The target is a Roadblock/LAMTOR2 domain-containing protein from Actinomycetota.

Target sequence: MRTFTPEPTQTLPTPGTRPVDSSELTREESLTDTLSDLLGSSADIEAAMLVSLDGLAMASALPETMQEDKVAAMSAAILGLGERASAELGRGELKQVFVEGKNGYVFLMSTGGKAVLTALAQRGVKIGLVFYDMKLAARKIADIL

Starting minibinder sequence: NHYKSVEDYIREMAKEVTRGLIRTNKRLLKAVQAQNGSAADKAMIRKIKRAIKAFQDILAALQ

Predicted starting complex, target first:
């Protein structure tokens, strides 16, 4: 069996044999690499996460002090509210959400209608540049998904 | 306390969105629980349960 069904007796990975579809492992790695590149684009970006529309983390680059499940749930809920508000106020399809807190910013962006790209950044970051970098990341993510 | 405001409207909308997310995840939970109980299924069940808990906390914070 070399499909996505795991072998019942395989307990240790064997490099180079690839008993599971290598494109699936490459996809997860590609998502994580894309988030890492986004973090590397600015020293002021502290965290990034890709979240399904249902609020499940798909990939993350978070400090250990942040709870992945809470960030994921908040991301999905905020995007959902933004989508609803934009439609009801006649502003159309939601592109992005910006939240300014006293101690930093939260950026959310839809990725082709399939997921939420979330980034947390320190105050003082160039907001437009963060959205630009997130847009580039979202395009890469949309190609991977 | 006796008025409808934009704040009240937005809070109710946020509750509806959050309740919808809880319902969807509960439906997904049942679907995964009905599968073969593989290690991947069990990990997904834990992840979904944590998401439901997080949404329930959000709903409670919205009042």

All structures and binding effects here are computed predictions, so experiments could show something different.

The first step is N25L, in the binder's first helix, where Asn25 hydrogen bonds to the backbone of target Asp54. Predicted affinity is essentially unchanged, and the starting design is kept. Leu25 lies against target Asp54 and Leu56, while binder Phe55 loses contact with Asp54. The new nonpolar packing may roughly repay what is given up.

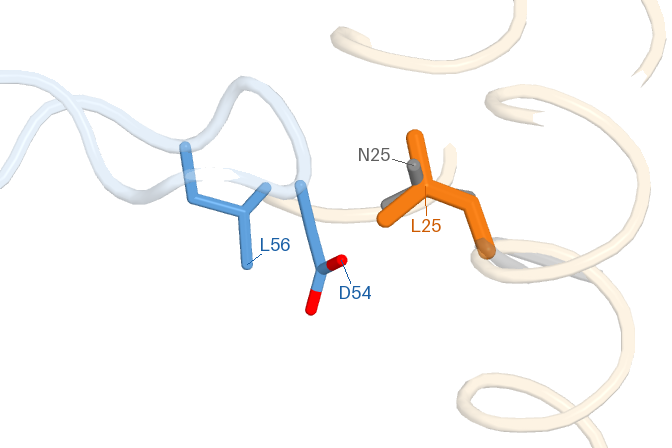
N25L beside target Asp54 and Leu56, with the old side chain in gray, the new one in orange and target residues in blue. Each close-up shows one of several predicted models, with close polar atoms joined by dashes; a bond that most other predictions lack is treated as absent in the text.

Step 2 combines L21A, M44Q and K47T. Binder Leu21, in the first helix, rests on target Asp54 and Ala77. In the second helix, Met44 grazes target Leu56, and Lys47 lies against target Leu56 and Ala57 while hydrogen bonding to the Ala57 backbone. The variant scores far below the starting design and is dropped. It has no reliable placement on the target. Shortening Leu21 and Lys47 plausibly removes support from both helices, though the effects of the three mutations cannot be separated.

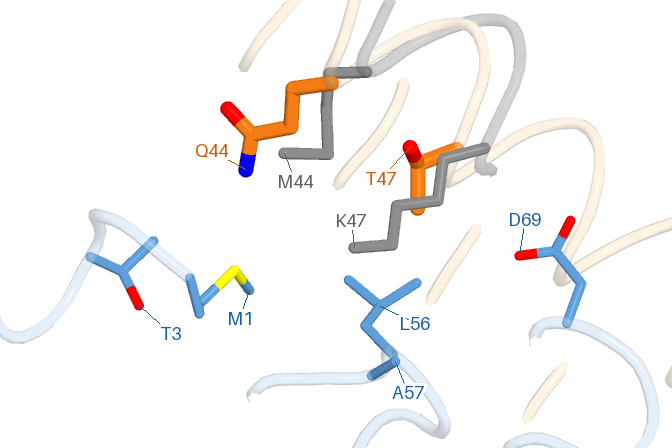
K47T and M44Q, with target residues including Leu56, Ala57 and Asp69.

Step 3 is L28K, at a first-helix leucine that only brushes target Leu56. The mutation is predicted to stabilize the complex, making this the best design so far. Lys28 forms a salt bridge with target Asp54. The likely reason for the gain is that a long, positively charged side chain can pair with this acidic loop residue from a position where leucine contributes little.

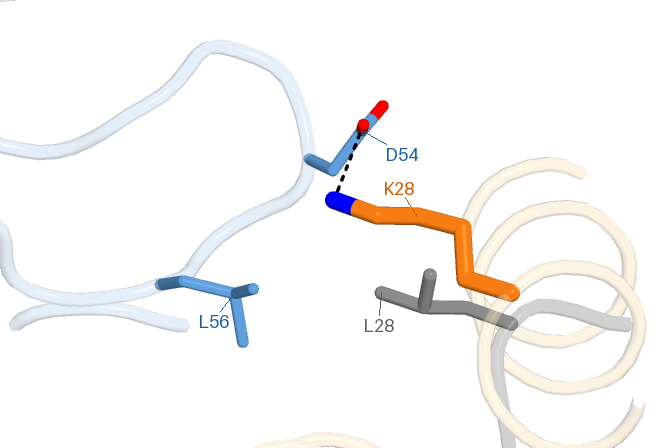
L28K with target Asp54 and Leu56.

Step 4 adds A39P to the Lys28 design. Ala39, in the binder's second helix, has no consistent contact with the target. The variant scores about level with the best design so far and is not kept. Pro39 also stays clear of the target, although binder Lys28 gains contact with target Leu56. Proline often disrupts helices, and its tolerance here may reflect a position near the start of one.

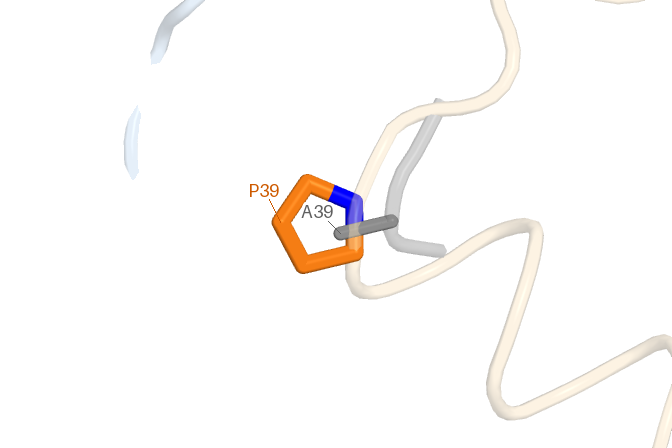
A39P, with no target residue close enough to draw.

Step 5 makes I58W in the second helix, where Ile58 sits against target Ala73 and Met74. Predicted affinity decreases, so isoleucine stays. Trp58 still meets Met74 but trades Ala73 for target Ala77. The broad indole ring probably fits this part of the target helix less snugly than the compact, branched isoleucine.

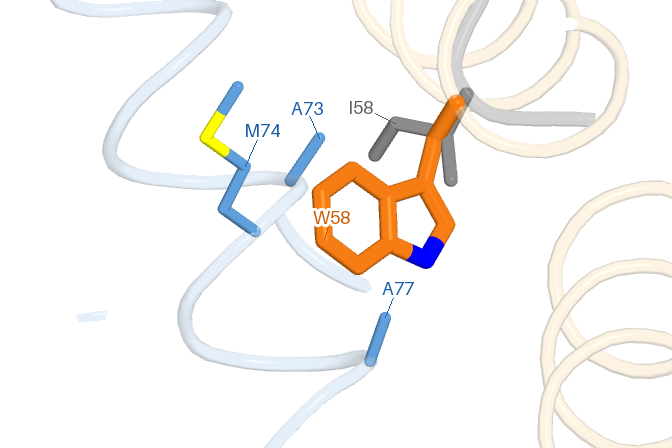
I58W with target Ala73, Met74 and Ala77.

Step 6 is A51L, at a second-helix alanine in light contact with target Gly55 and Leu56. The mutation is predicted to destabilize the complex and is discarded. Leu51 presses against target Gly55, Leu56 and Ala73, but binder Ile48 loses Leu56, and binder Phe55 loses target Asp54 and Gly55. This suggests that the small alanine lets its neighbors approach the target loop, and that leucine gains its own contacts at their expense.

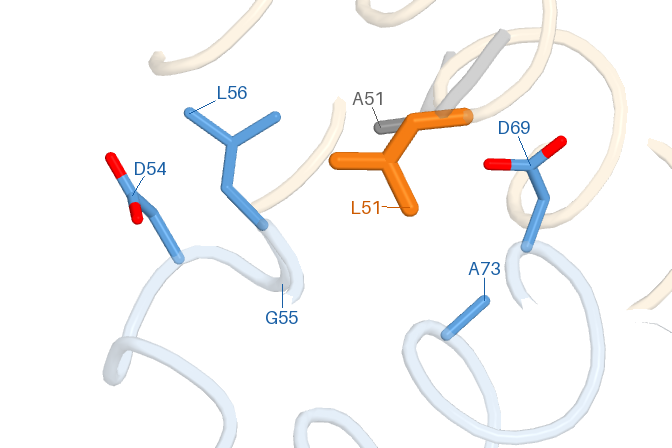
A51L among target Asp54, Gly55, Leu56, Asp69 and Ala73.

Step 7 brings together T18V, N25L and A39P. In the binder, Thr18 of the first helix grazes target Ala77, Asn25 hydrogen bonds to the backbone of target Asp54, and Ala39 has no regular partner. The variant scores above the best design so far, and all three mutations are carried forward with Lys28. Val18 still only grazes Ala77, and Pro39 remains off the interface. Leu25 lies against target Asp54 and Leu56, and Lys28 now reaches Leu56 too. Fuller coverage of that leucine may help, as may the more hydrophobic valine. However, N25L and A39P each make little difference alone in earlier steps, and T18V is not isolated, so the gain belongs to the set.

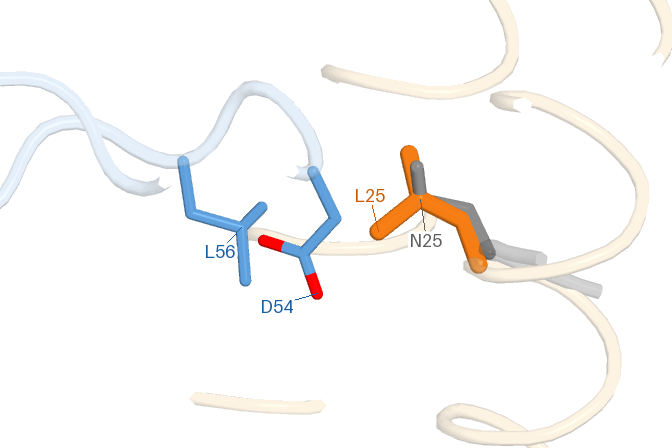
N25L with target Asp54 and Leu56.

Step 8 is Q35R, in a binder loop where Gln35 makes no lasting contact with the target. Predicted affinity hardly moves, and glutamine is retained. Arg35 finds no steady partner either, so the added charge is probably too remote to matter.

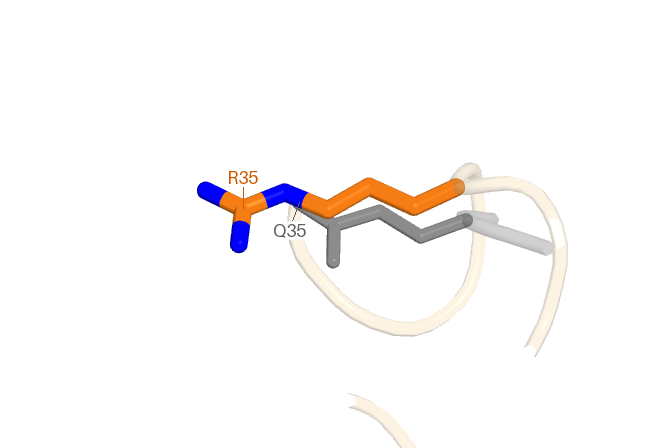
Q35R, with no target residue near enough to be shown.

Step 9 changes the second helix with K47Q, A51L and F55Y. Lys47 contacts target Leu56 and Ala57, including the backbone hydrogen bond, and Ala51 brushes target Gly55 and Leu56. Phe55 nestles among target Asp54, Gly55, Ala73 and Ala76. The set is predicted to destabilize the complex greatly and is rejected. The bound arrangement is too uncertain to assign contacts. A51L is already unfavorable alone, and losing the lysine or adding a hydroxyl to a closely packed ring could compound the problem.

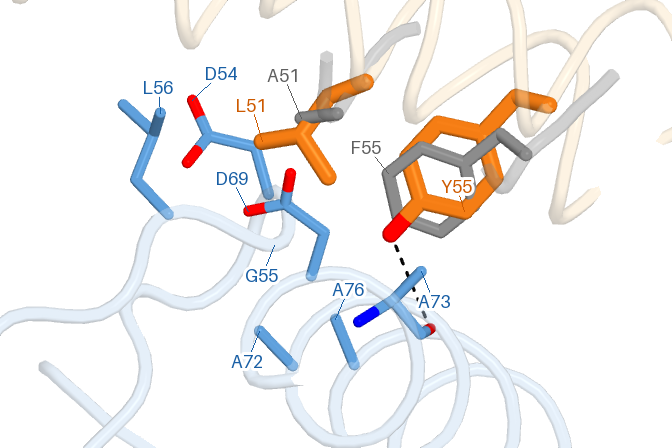
F55Y and A51L, with target residues including Asp54, Gly55, Leu56, Ala73 and Ala76.

Step 10 is E16D, in the first helix, where Glu16 forms a salt bridge with target Arg84. The variant scores about the same as the best design so far, so glutamate stays. Asp16 preserves the salt bridge, presumably because the flexible arginine can accommodate a shorter acidic partner.

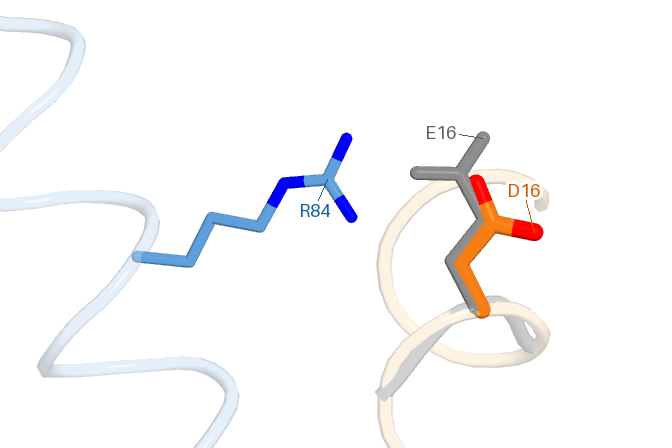
E16D with target Arg84.

Step 11 combines L21F, I48L and I58L. Binder Leu21 touches target Asp54, Ala76 and Ala77, Ile48 rests on target Leu56, and Ile58 meets target Ala73 and Met74. Predicted affinity holds roughly steady, and none of the mutations is adopted. Phe21 keeps Asp54 and Ala76, Leu48 keeps Leu56, and Leu58 only skims Ala73, Met74 and Ala77. Binder Lys28 and Lys47 lose their packing against target Leu56 and Ala57, respectively. These positions seem to accept some hydrophobic exchanges, though gains and losses could be cancelling.

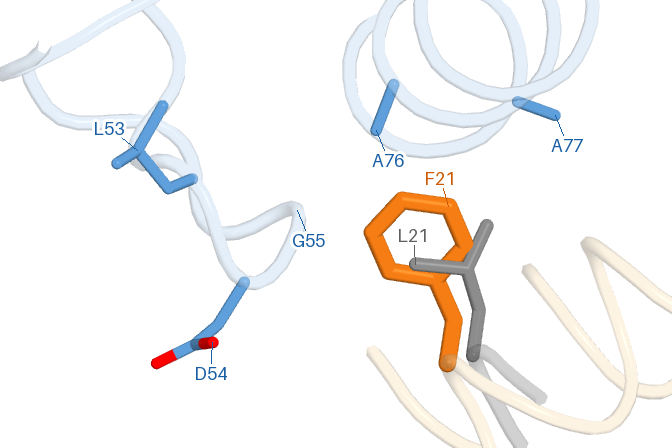
L21F with target Leu53, Asp54, Gly55, Ala76 and Ala77.

Step 12 makes E16D, R50Y and F55P. Binder Glu16 pairs with target Arg84, second-helix Arg50 lies against target Asp69 in a salt bridge, and Phe55 contacts target Asp54, Gly55, Ala73 and Ala76. Predicted affinity decreases sharply, and the set is dropped. No dependable binding mode emerges. Since E16D alone is neutral, the damage probably involves the other mutations: tyrosine removes a charge pair, while proline removes an aromatic ring and may distort the helix.

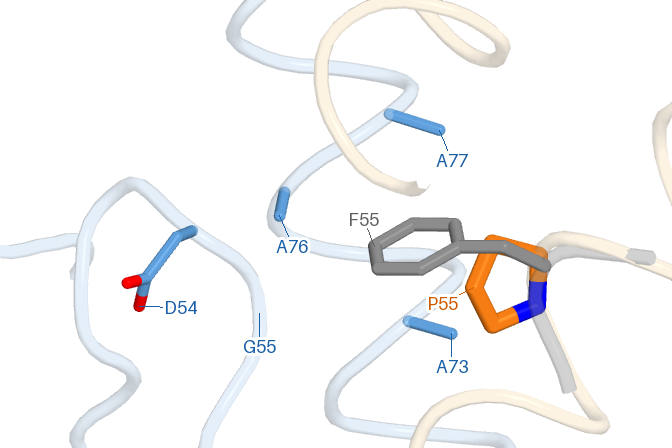
F55P, with the variant laid onto the earlier design's pose, beside target Asp54, Gly55, Ala73, Ala76 and Ala77.

Step 13 consists of E16R, K47L and A54W. Binder Glu16 has its salt bridge to target Arg84, Lys47 lies along target Leu56 and bonds to the Ala57 backbone, and second-helix Ala54 lightly touches target Asp69 and Ala73. The variant scores far below the best design so far and is set aside. Its position on the target is unresolved. Any of the mutations could contribute, since Arg16 puts like charges together, Leu47 cannot make a side-chain hydrogen bond, and Trp54 adds bulk close to the target helix.

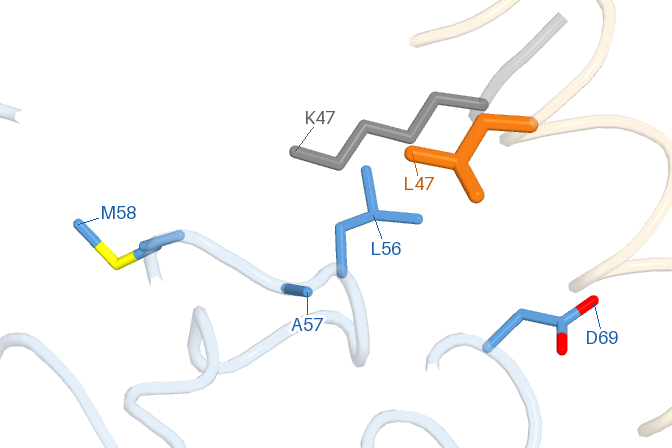
K47L with target Leu56, Ala57, Met58 and Asp69.

Step 14 combines V17I, L25N and I48L. Val17, in the binder's first helix, sits on target Gly80, Leu25 covers target Asp54 and Leu56, and Ile48 also meets Leu56. Together the mutations are predicted to destabilize the complex, and they are not kept. Ile17 touches target Gly80 and Leu81, and Leu48 retains Leu56. Asn25 regains its hydrogen bond to the Asp54 backbone, but neither it nor binder Lys28 lies against Leu56. Reduced coverage of that leucine is a plausible cause, as is extra bulk over Gly80.

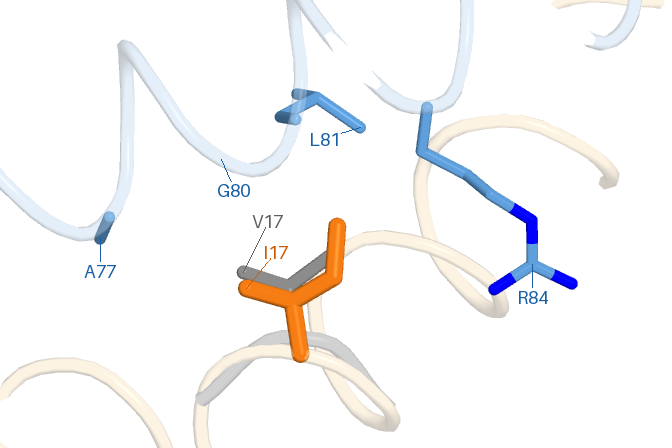
V17I with target Ala77, Gly80, Leu81 and Arg84.

Step 15 is V6F, early in the first helix, where Val6 has no persistent contact with the target. Predicted affinity increases, and this becomes the best design so far. Phe6 has no persistent target contact either, so the contacts do not explain the gain.

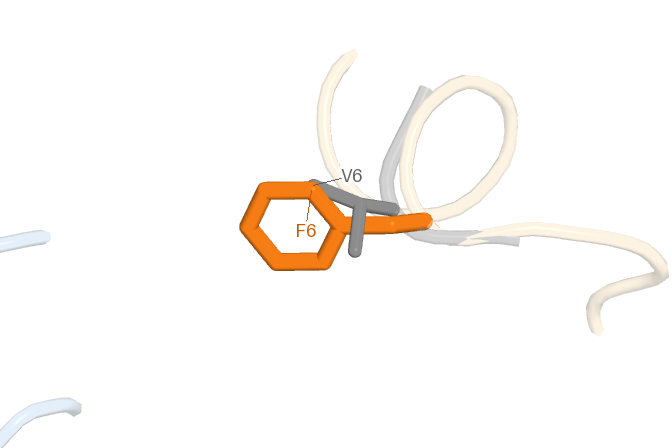
V6F, with no target residue within drawing range.

Step 16 introduces V17K into the Phe6 design, replacing the valine that sits on target Gly80. The variant scores below the best design so far, and valine stays. Lys17 still touches Gly80, but binder Leu21 loses target Ala77 and binder Phe55 loses target Ala76. A long, charged side chain over this glycine may keep the binder from settling closely against the target helix.

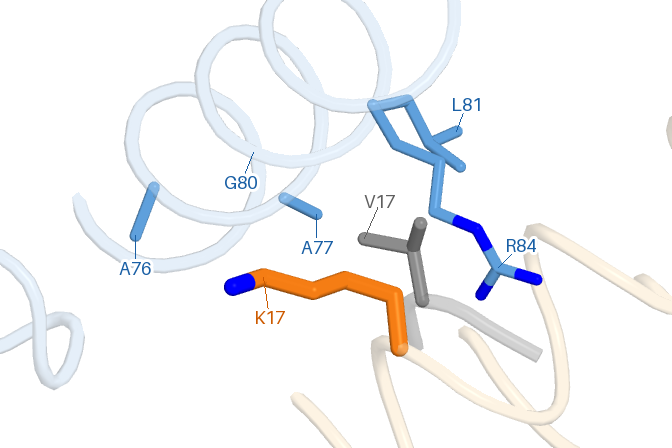
V17K with target Ala76, Ala77, Gly80, Leu81 and Arg84.

The best design overall comes from step 15. It carries V6F, T18V, N25L, L28K and A39P, scores far above the starting design, and has a confidently predicted interface.

Final sequence: NHYKSFEDYIREMAKEVVRGLIRTLKRKLKAVQAQNGSPADKAMIRKIKRAIKAFQDILAALQ

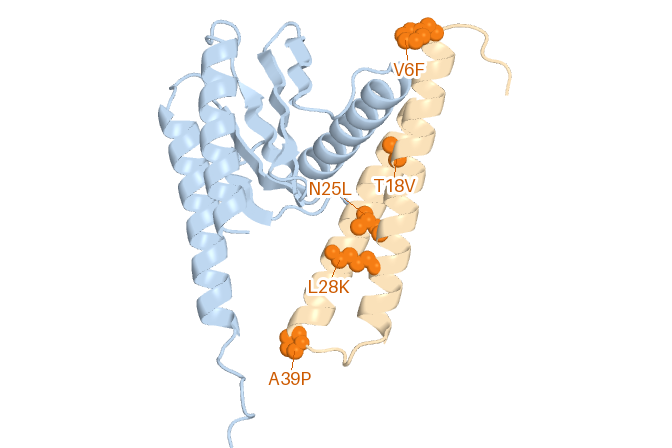
The whole final complex, with the target in pale blue, the binder in pale orange and side chains that differ from the start as orange spheres.

The predictions favor a binder that covers the target's loop around Asp54 and Leu56 and the neighboring helix with closely fitting nonpolar side chains, flanked by polar partners. On the binder's first helix, Met13 and Ala14 cover target Leu81, compact Val17 sits on Gly80, and hydrophobic Leu21 spans Asp54 and Ala77. Binder Tyr9 hydrogen bonds to target Glu88, and either acidic residue at binder position 16 pairs with Arg84. At the target loop, a lysine at binder position 28 is favored opposite Asp54, and it joins binder Leu25, Lys47 and Ile48 around Leu56. On the second helix, Lys47 also bonds to the backbone of target Ala57, aromatic Phe55 fits over Gly55, Ala73 and Ala76, and medium-sized Ile58 meets Ala73 and Met74. Binder Phe6 is favored too, without a clear structural reason.

The predictions argue against leucine at binder position 51, tryptophan at 58 and lysine at 17, all larger side chains facing target glycines or alanines. They also strongly disfavor every combination tried that replaces binder Lys47 or Phe55, although neither residue is changed alone.